# Recognition of a Hyphomonas host attachment family protein by a helical minibinder

Target, a host attachment family protein from Hyphomonas sp., or possibly one domain of it: MKLKTGTWVLVADGGRGIIFENEGTAAAPKLKIVRDYDEPHARNSDLGEDKPPRAFSPADGRRASLEGTDLHQVAEDRFINRIAHDLSEAAARNAFRELVVAASPNALGTFRKAARAELSDRVVIWLDKDLTKHPVAGITAAVIKALEDSTSG

Starting binder, 71 residues: SEEEAELARERIRLIDELLEVLAAELQEHGGPGAKASRIFQEAASAYERLQDDDSAESFARARRVLREARQ

Folding the sequences together gives this model.
Amino acid sequence: MKLKTGTWVLVADGGRGIIFENEGTAAAPKLKIVRDYDEPHARNSDLGEDKPPRAFSPADGRRASLEGTDLHQVAEDRFINRIAHDLSEAAARNAFRELVVAASPNALGTFRKAARAELSDRVVIWLDKDLTKHPVAGITAAVIKALEDSTSG
Amino acid sequence: SEEEAELARERIRLIDELLEVLAAELQEHGGPGAKASRIFQEAASAYERLQDDDSAESFARARRVLREARQ
């Protein structure tokens, strides 16, 4: 498969999402940002997960041992559901015909559940890879390679 | 269709509100306390059902849970 002109590309993890459009050709792709999502509250560091407690007590254990991880997961789910909704609205307006989705494992799973038939039918490849920290050239290369490696149609 | 678009907007509204209920219970009671809460359990179940299907029953369950959570 090839990265056609007008194809959208989502790269996401639980706290960052970027939507691109290929404004170039399949032979000379040019990914341009359509939308950029940044949700700091979904990231583990924003919820206090980077500093484990040195000692536990019943009060500290209640507050420190659980809430950051569970709250992180809830924040990630909210974030990914919003992206899926925005893409569903864009699909309904025919803003794109084909979508490539590249996301970290948890974000990909949530997105697949949130993407109903109208949106999921436009996905040409599901790439289990967090590309959010890659430069545009790296994202482009990874997407082209994934599409070339796809032998089914 | 406009009818499908309205359903999609309602679905995302319900999901967002259910996730808010889960977060509020976690902040209020901590993880173990929240998970023992009936409101948390019902909101989590309603959210999971909306992830699985778009049935009228799944929407109705979500609406009922949200009404109860507002009390």
């Amino acid at each position: 498969m090839k990265l056609k002109t007008g194809t959208w590309v989502l790269v996401a993890d639980g706290g960052r999402g970027i939507i691109f459009e290929n404004e170039g050709t399949a032979a000379a792709p040019k990914l341009k940002i359509v939308r950029d999502y940044d949700e700091p509250h979904a990231r583990n560091s924003d919820l206090g997960e980077d500093k484990p407690p040195r000692a536990f007590s019943p009060a500290d254990g209640r507050r420190a041992s659980l809430e950051g991880t569970d709250l992180h997961q809830v924040a990630e789910d909210r974030f990914i559901n919003r992206i899926a909704h925005d893409l569903s609205e864009a699909a309904a307006r025919n803003a794109f015909r084909e979508l490539v989705v590249a996301a970290s494992p948890n974000a990909l799973g949530t997105f697949r559940k949130a993407a109903r038939a109208e949106l999921s039918d436009r996905v040409v490849i599901w790439l289990d890879k967090d590309l959010t920290k890659h430069p545009v050239a790296g994202i482009t290369a990874a997407v082209i390679k994934a599409l070339e490696d796809s032998t089914s149609g | 269709s406009e009818e499908e678009a309205e359903l999609a907007r309602e679905r995302i509204r319900l999901i967002d509100e259910l996730l808010e209920v889960l977060a509020a219970e976690l902040q209020e009671h901590g993880g173990p306390g929240a998970k023992a809460s009936r409101i948390f359990q019902e909101a989590a179940s309603a959210y999971e059902r909306l992830q699985d299907d778009d049935s009228a029953e799944s929407f109705a369950r979500a609406r009922r849970v949200l009404r109860e959570a507002r009390q």

The site is largely helical. Target residues L71 and V74 offer a hydrophobic patch beside D70, followed by a polar stretch through D77, R78, N81 and H85. Nearby lie K113, A114, the loop residue R116 and E118. The binder engages this surface mainly through helices 1 and 3.

All structures and binding outcomes here are computed, and none is measured. Each step makes substitutions in the template, the best design so far, and is compared with it.

## 1. D16Q

D16Q: a worse binder, by prediction. Binder D16, on helix 1, forms a salt bridge with target R78. Neutral glutamine instead rests against H85, the pose shifts, and binder E20 stops packing on R78. New contacts near the binder's N-terminus apparently cannot repay the lost charge pair. D16 stays.

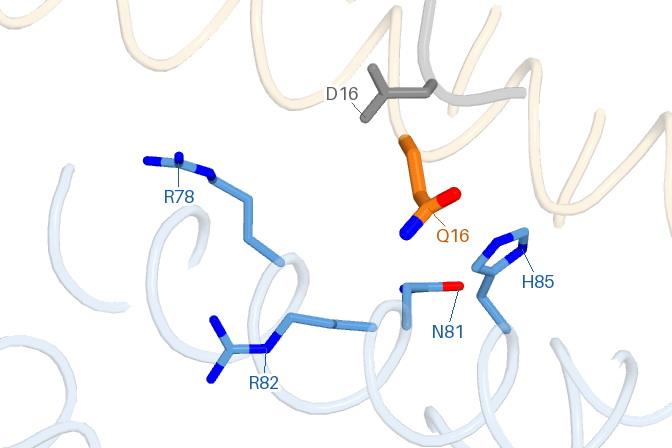
D16Q beside target R78, N81, R82 and H85, with the old side chain gray, the new one orange and target residues blue. Only one of the repeated predictions is pictured each time, with dashes for its possible hydrogen bonds; a bond that most other predictions lack is treated as absent in the text.

## 2. A23D

Compared with the template, the A23D variant is judged far worse in predicted binding. Binder A23, on helix 1, only grazes target L71 and V74, and the variant has no reliable pose. A carboxylate is probably costly to strip of water beside these hydrocarbon side chains. Alanine is retained.

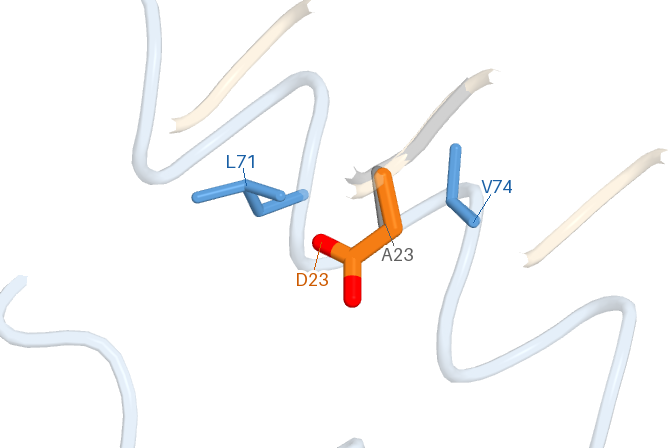
A23D near target L71 and V74, with the variant overlaid on the earlier pose.

## 3. A8T

The computed binding outlook for A8T is strongly negative. Binder A8 brushes target H85, whereas threonine makes no lasting contact, and binder I12 loses its packing on N81. These small changes do not explain so large an effect, although a β-branched residue may suit helix 1 less well. The template is unchanged.

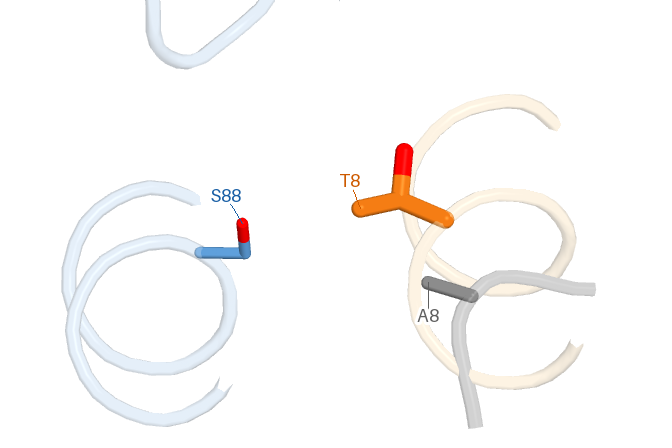
A8T with target S88.

## 4. E20D

The E20D variant is predicted to bind the target more tightly than the template does. At this helix 1 position, aspartate keeps the salt bridge with target R78 but gives up glutamate's packing against it. Elsewhere, binder D16 gains a backbone hydrogen bond with R78, I12 reaches R82 and Q51 reaches A114. The shorter acid may let the surfaces settle together, and it enters the template.

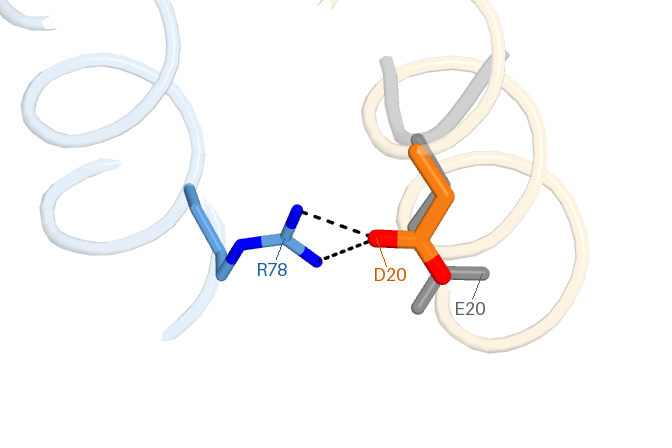
E20D with target R78.

## 5. I12F and Q27H

With I12F and Q27H, predicted binding comes out stronger. On helix 1, binder F12 presents a broad ring to target N81, R82 and H85, the residues isoleucine touched. H27 only skims E49 and L71, where glutamine packed on L71.

The pose shifts, bringing binder R9 into a salt bridge with target E89 and R11 into a hydrogen bond with the K113 backbone, while some polar contacts with R78, N81 and R82 lapse. Neither substitution can be credited alone, and both are carried forward.

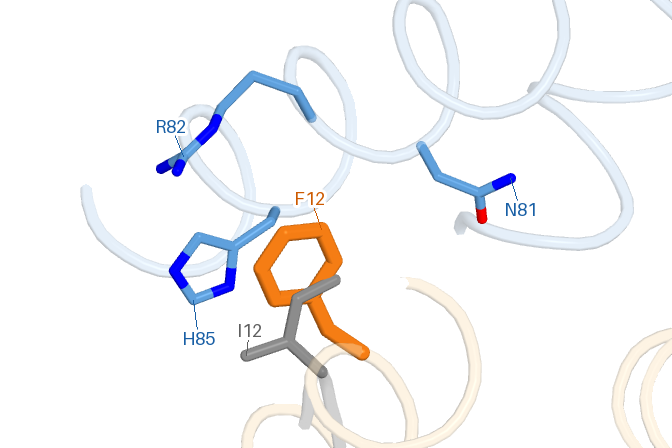
I12F with target N81, R82 and H85.

## 6. A5R and Q51M

A5R with Q51M: a better binder, as modelled. Binder A5 has no stable contact, but arginine reaches from helix 1 to lie on target A92 and pair with E118. On helix 3, methionine preserves glutamine's packing on K113 and backbone hydrogen bond with R116, and adds N81 and A114. Its flexible, nonpolar chain plausibly fits this surface well. Binder F12 meanwhile trades N81 and R82 for A84 and S88. The pair joins the template, its separate contributions unresolved.

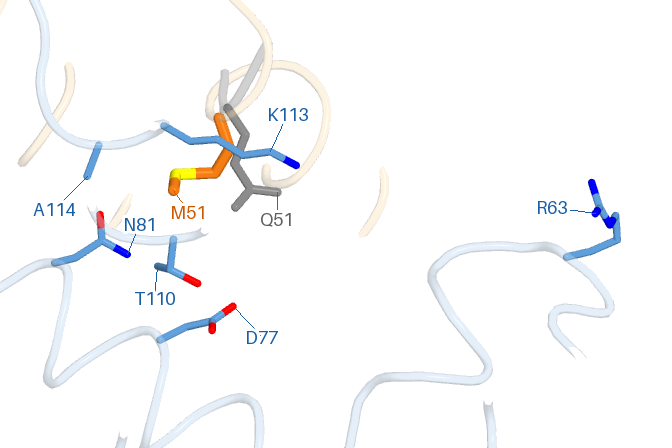
Q51M among target R63, D77, N81, T110, K113 and A114.

## 7. L26S

Set against the template, the L26S variant is judged worse in computed binding. Binder L26, late in helix 1, covers target D70 and L71. Serine reaches only L71, and the neighboring H27 loses its packing there. A small polar group probably leaves too much of the hydrophobic patch uncovered, so leucine remains.

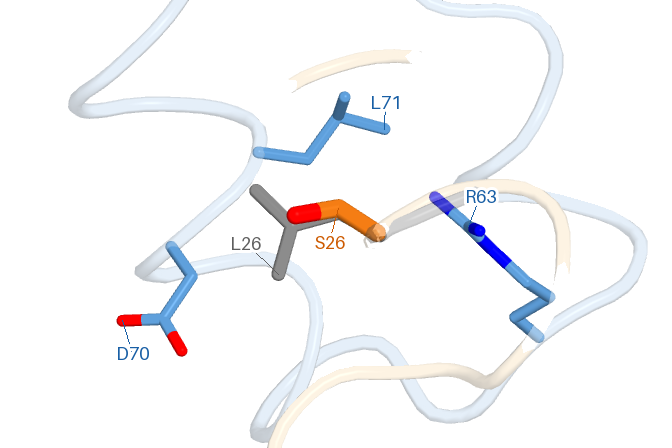
L26S near target R63, D70 and L71, with the old binder overlaid on the new pose.

## 8. D20L and Y47M

For D20L with Y47M, the predicted binding outlook is sharply negative. Leucine cannot reproduce binder D20's salt bridge with target R78. Methionine lacks the hydroxyl with which binder Y47, on helix 3, hydrogen-bonds to D77 and N81. No dependable pose emerges, and either loss could be responsible. Neither substitution is kept.

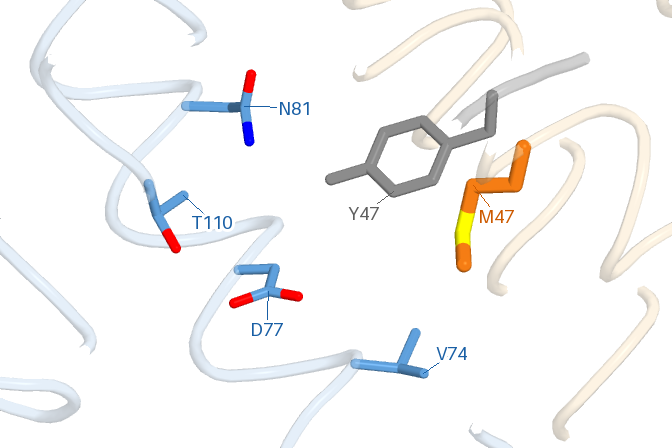
Y47M with target V74, D77, N81 and T110.

## 9. R5T and Q41G

The variant carrying R5T and Q41G is expected to bind about as tightly as the template. Binder T5 loses the salt bridge with target E118 and hardly reaches A92, and the pose shifts. Position 41, on helix 3, makes no persistent contact as either residue. The E118 bridge therefore appears dispensable, unless glycine somehow compensates. The template keeps R5 and Q41.

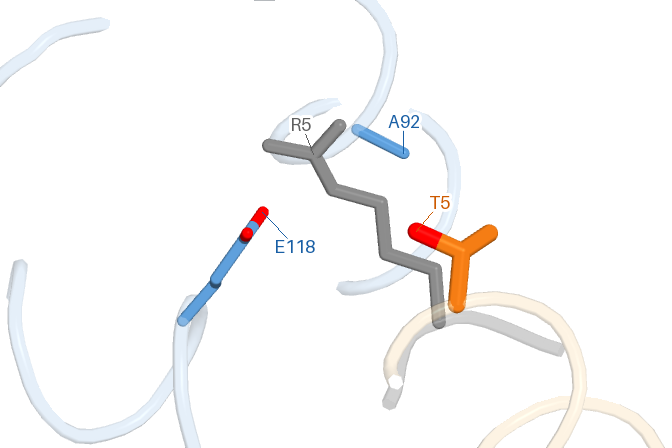
R5T with target A92 and E118.

## 10. R11Y

With R11Y, modelled binding comes out far weaker. Binder R11, on helix 1, hydrogen-bonds to the backbone of target K113 and A114 and lies against R116 despite their like charges. Tyrosine packs on A114 and R116 but makes neither hydrogen bond, and binder R9 loses its bridge to E89. Arginine's hydrogen bonds seem to outweigh any repulsion, and R11 is retained.

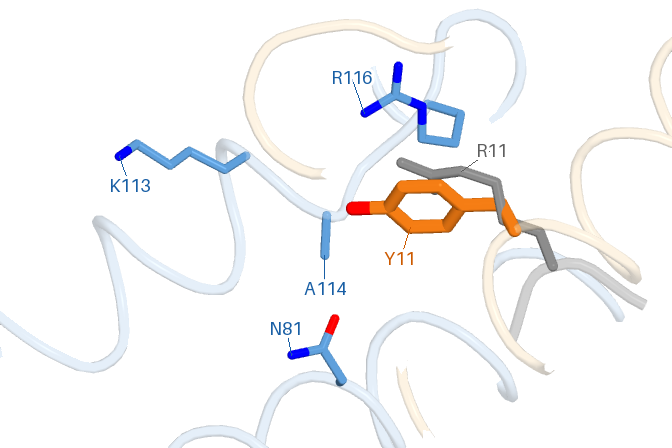
R11Y with target N81, K113, A114 and R116.

## 11. R9G and Y47D

R9G with Y47D: a far worse binder in the prediction, with no trustworthy pose. Glycine removes binder R9's salt bridge with target E89 and may loosen helix 1. Aspartate replaces the hydrogen-bonding ring of Y47 with a short acid that could repel target D77. The two effects cannot be separated, and both substitutions are dropped.

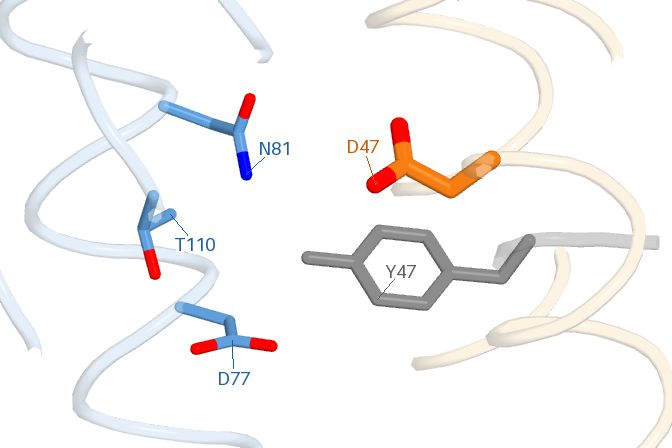
Y47D near target D77, N81 and T110, with the variant overlaid on the earlier pose.

## 12. H27Q and M51W

The H27Q and M51W variant is judged far below the template in predicted binding, and its placement is uncertain. In the template, binder H27 rests on target L71, while M51 fits against N81, K113 and A114. Because earlier designs accommodate Q27, the bulky, rigid indole at 51 is the likelier cause. The template stands.

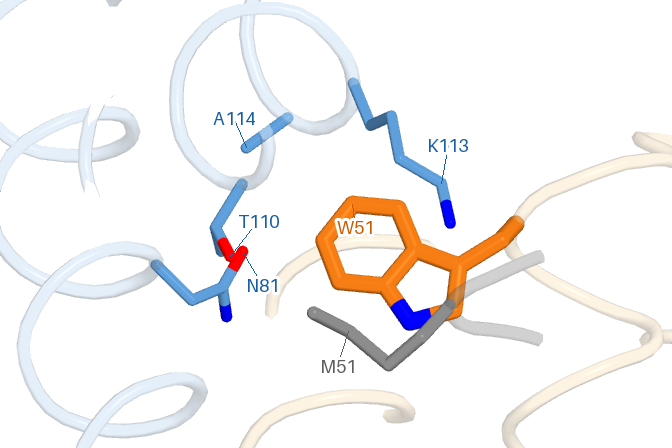
M51W with target N81, T110, K113 and A114.

## 13. L19F and E48D

The computed binding outlook for L19F with E48D is negative. Binder L19, midway along helix 1, packs on target V74, D77 and R78 and has a backbone hydrogen bond with R78. Phenylalanine adds N81 to the packing, but that bond disappears, as does binder H27's packing on L71. Position 48, on helix 3, has no steady contact either way. The ring may wedge the surfaces apart, though it is not tested alone. Neither change is adopted.

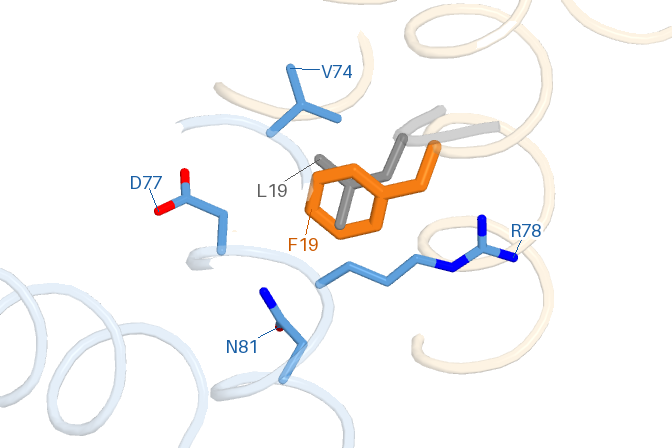
L19F with target V74, D77, R78 and N81.

## 14. L19Y and A23M

The variant with L19Y and A23M is predicted to bind far less tightly than the template, and no convincing pose results. Binder L19 and A23 lie one helical turn apart, both facing target V74 and R78. Enlarging both probably overfills this space, so leucine and alanine remain.

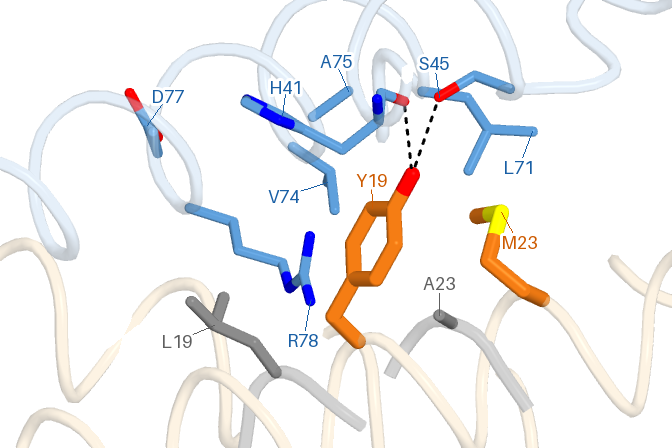
L19Y and A23M with target H41, S45, L71, V74, A75, D77 and R78.

## 15. R5H and M51Y

With R5H and M51Y, predicted binding comes out much weaker. Binder H5 keeps target A92 but loses the E118 salt bridge. Y51 retains the contacts with K113, A114 and R116 and hydrogen-bonds to N81, yet binder Y47 stops packing on D77 and L19 loses its backbone bond with R78. Since step 9 tolerates loss of the E118 bridge, crowding by the ring at 51 is the more plausible explanation. Both substitutions are set aside.

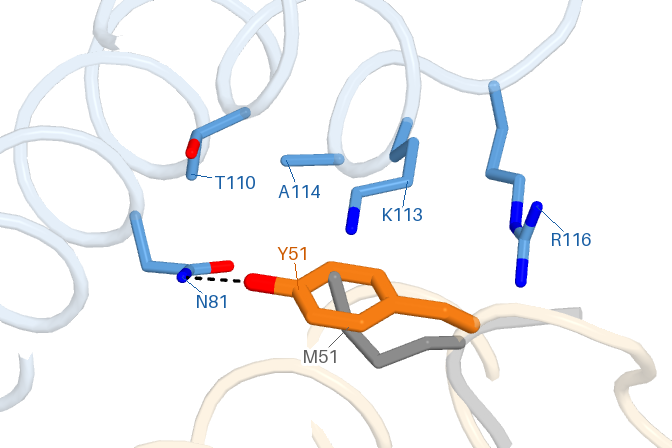
M51Y with target N81, T110, K113, A114 and R116.

## 16. F12Y and I15N

F12Y with I15N: essentially no change in predicted binding. Binder Y12 stays on target H85 while exchanging A84 and S88 for N81 and R82. One turn along helix 1, N15 makes only glancing contact with N81, where isoleucine packed, and L19 loses its backbone bond with R78. The changes may be individually mild or may offset each other. The template is not replaced.

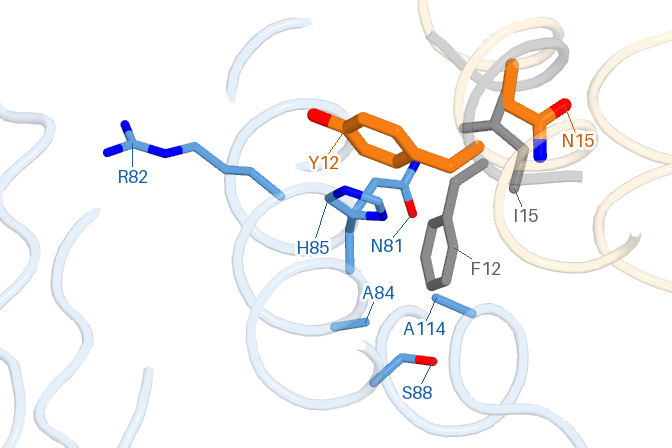
F12Y and I15N with target N81, R82, A84, H85, S88 and A114.

## What the target favors

The best design is the template from step 6, carrying A5R, I12F, E20D, Q27H and Q51M. It is predicted to bind far better than the starting binder, with a confidently modelled interface.

Final sequence: SEEERELARERFRLIDELLDVLAAELHEHGGPGAKASRIFQEAASAYERLMDDDSAESFARARRVLREARQ

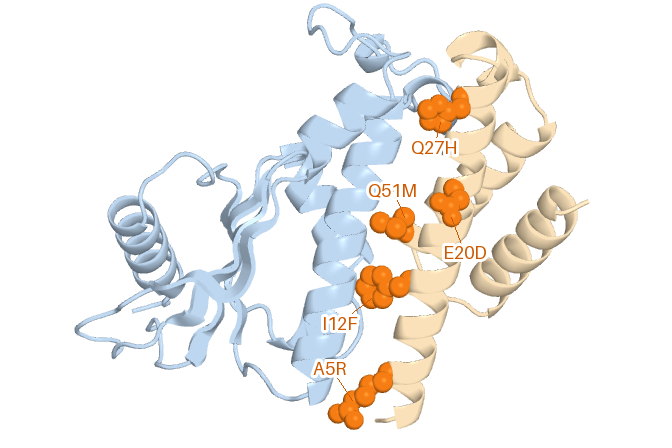
The whole final complex, with the target pale blue, the binder pale orange and side chains that differ from the start as orange spheres.

Along binder helix 1, the predictions favor acids at 16 and 20 for target R78, with aspartate preferred at 20, and arginine at 11 for the backbone of K113 and A114. Leucines at 19 and 26, with a small alanine at 23, suit the patch around V74 and L71. Judging from paired substitutions, they also favor an aromatic ring at 12 against H85 and arginine at 9 opposite E89, while positions 5 and 15 seem more permissive.

On helix 3, again on paired evidence, they favor tyrosine at 47 for target D77 and N81, and flexible methionine at 51 against K113 and A114. They disfavor aromatic rings at 11, 19 and 51, charge or probably bulk at 23, threonine at 8, serine at 26 and loss of the charge at 16.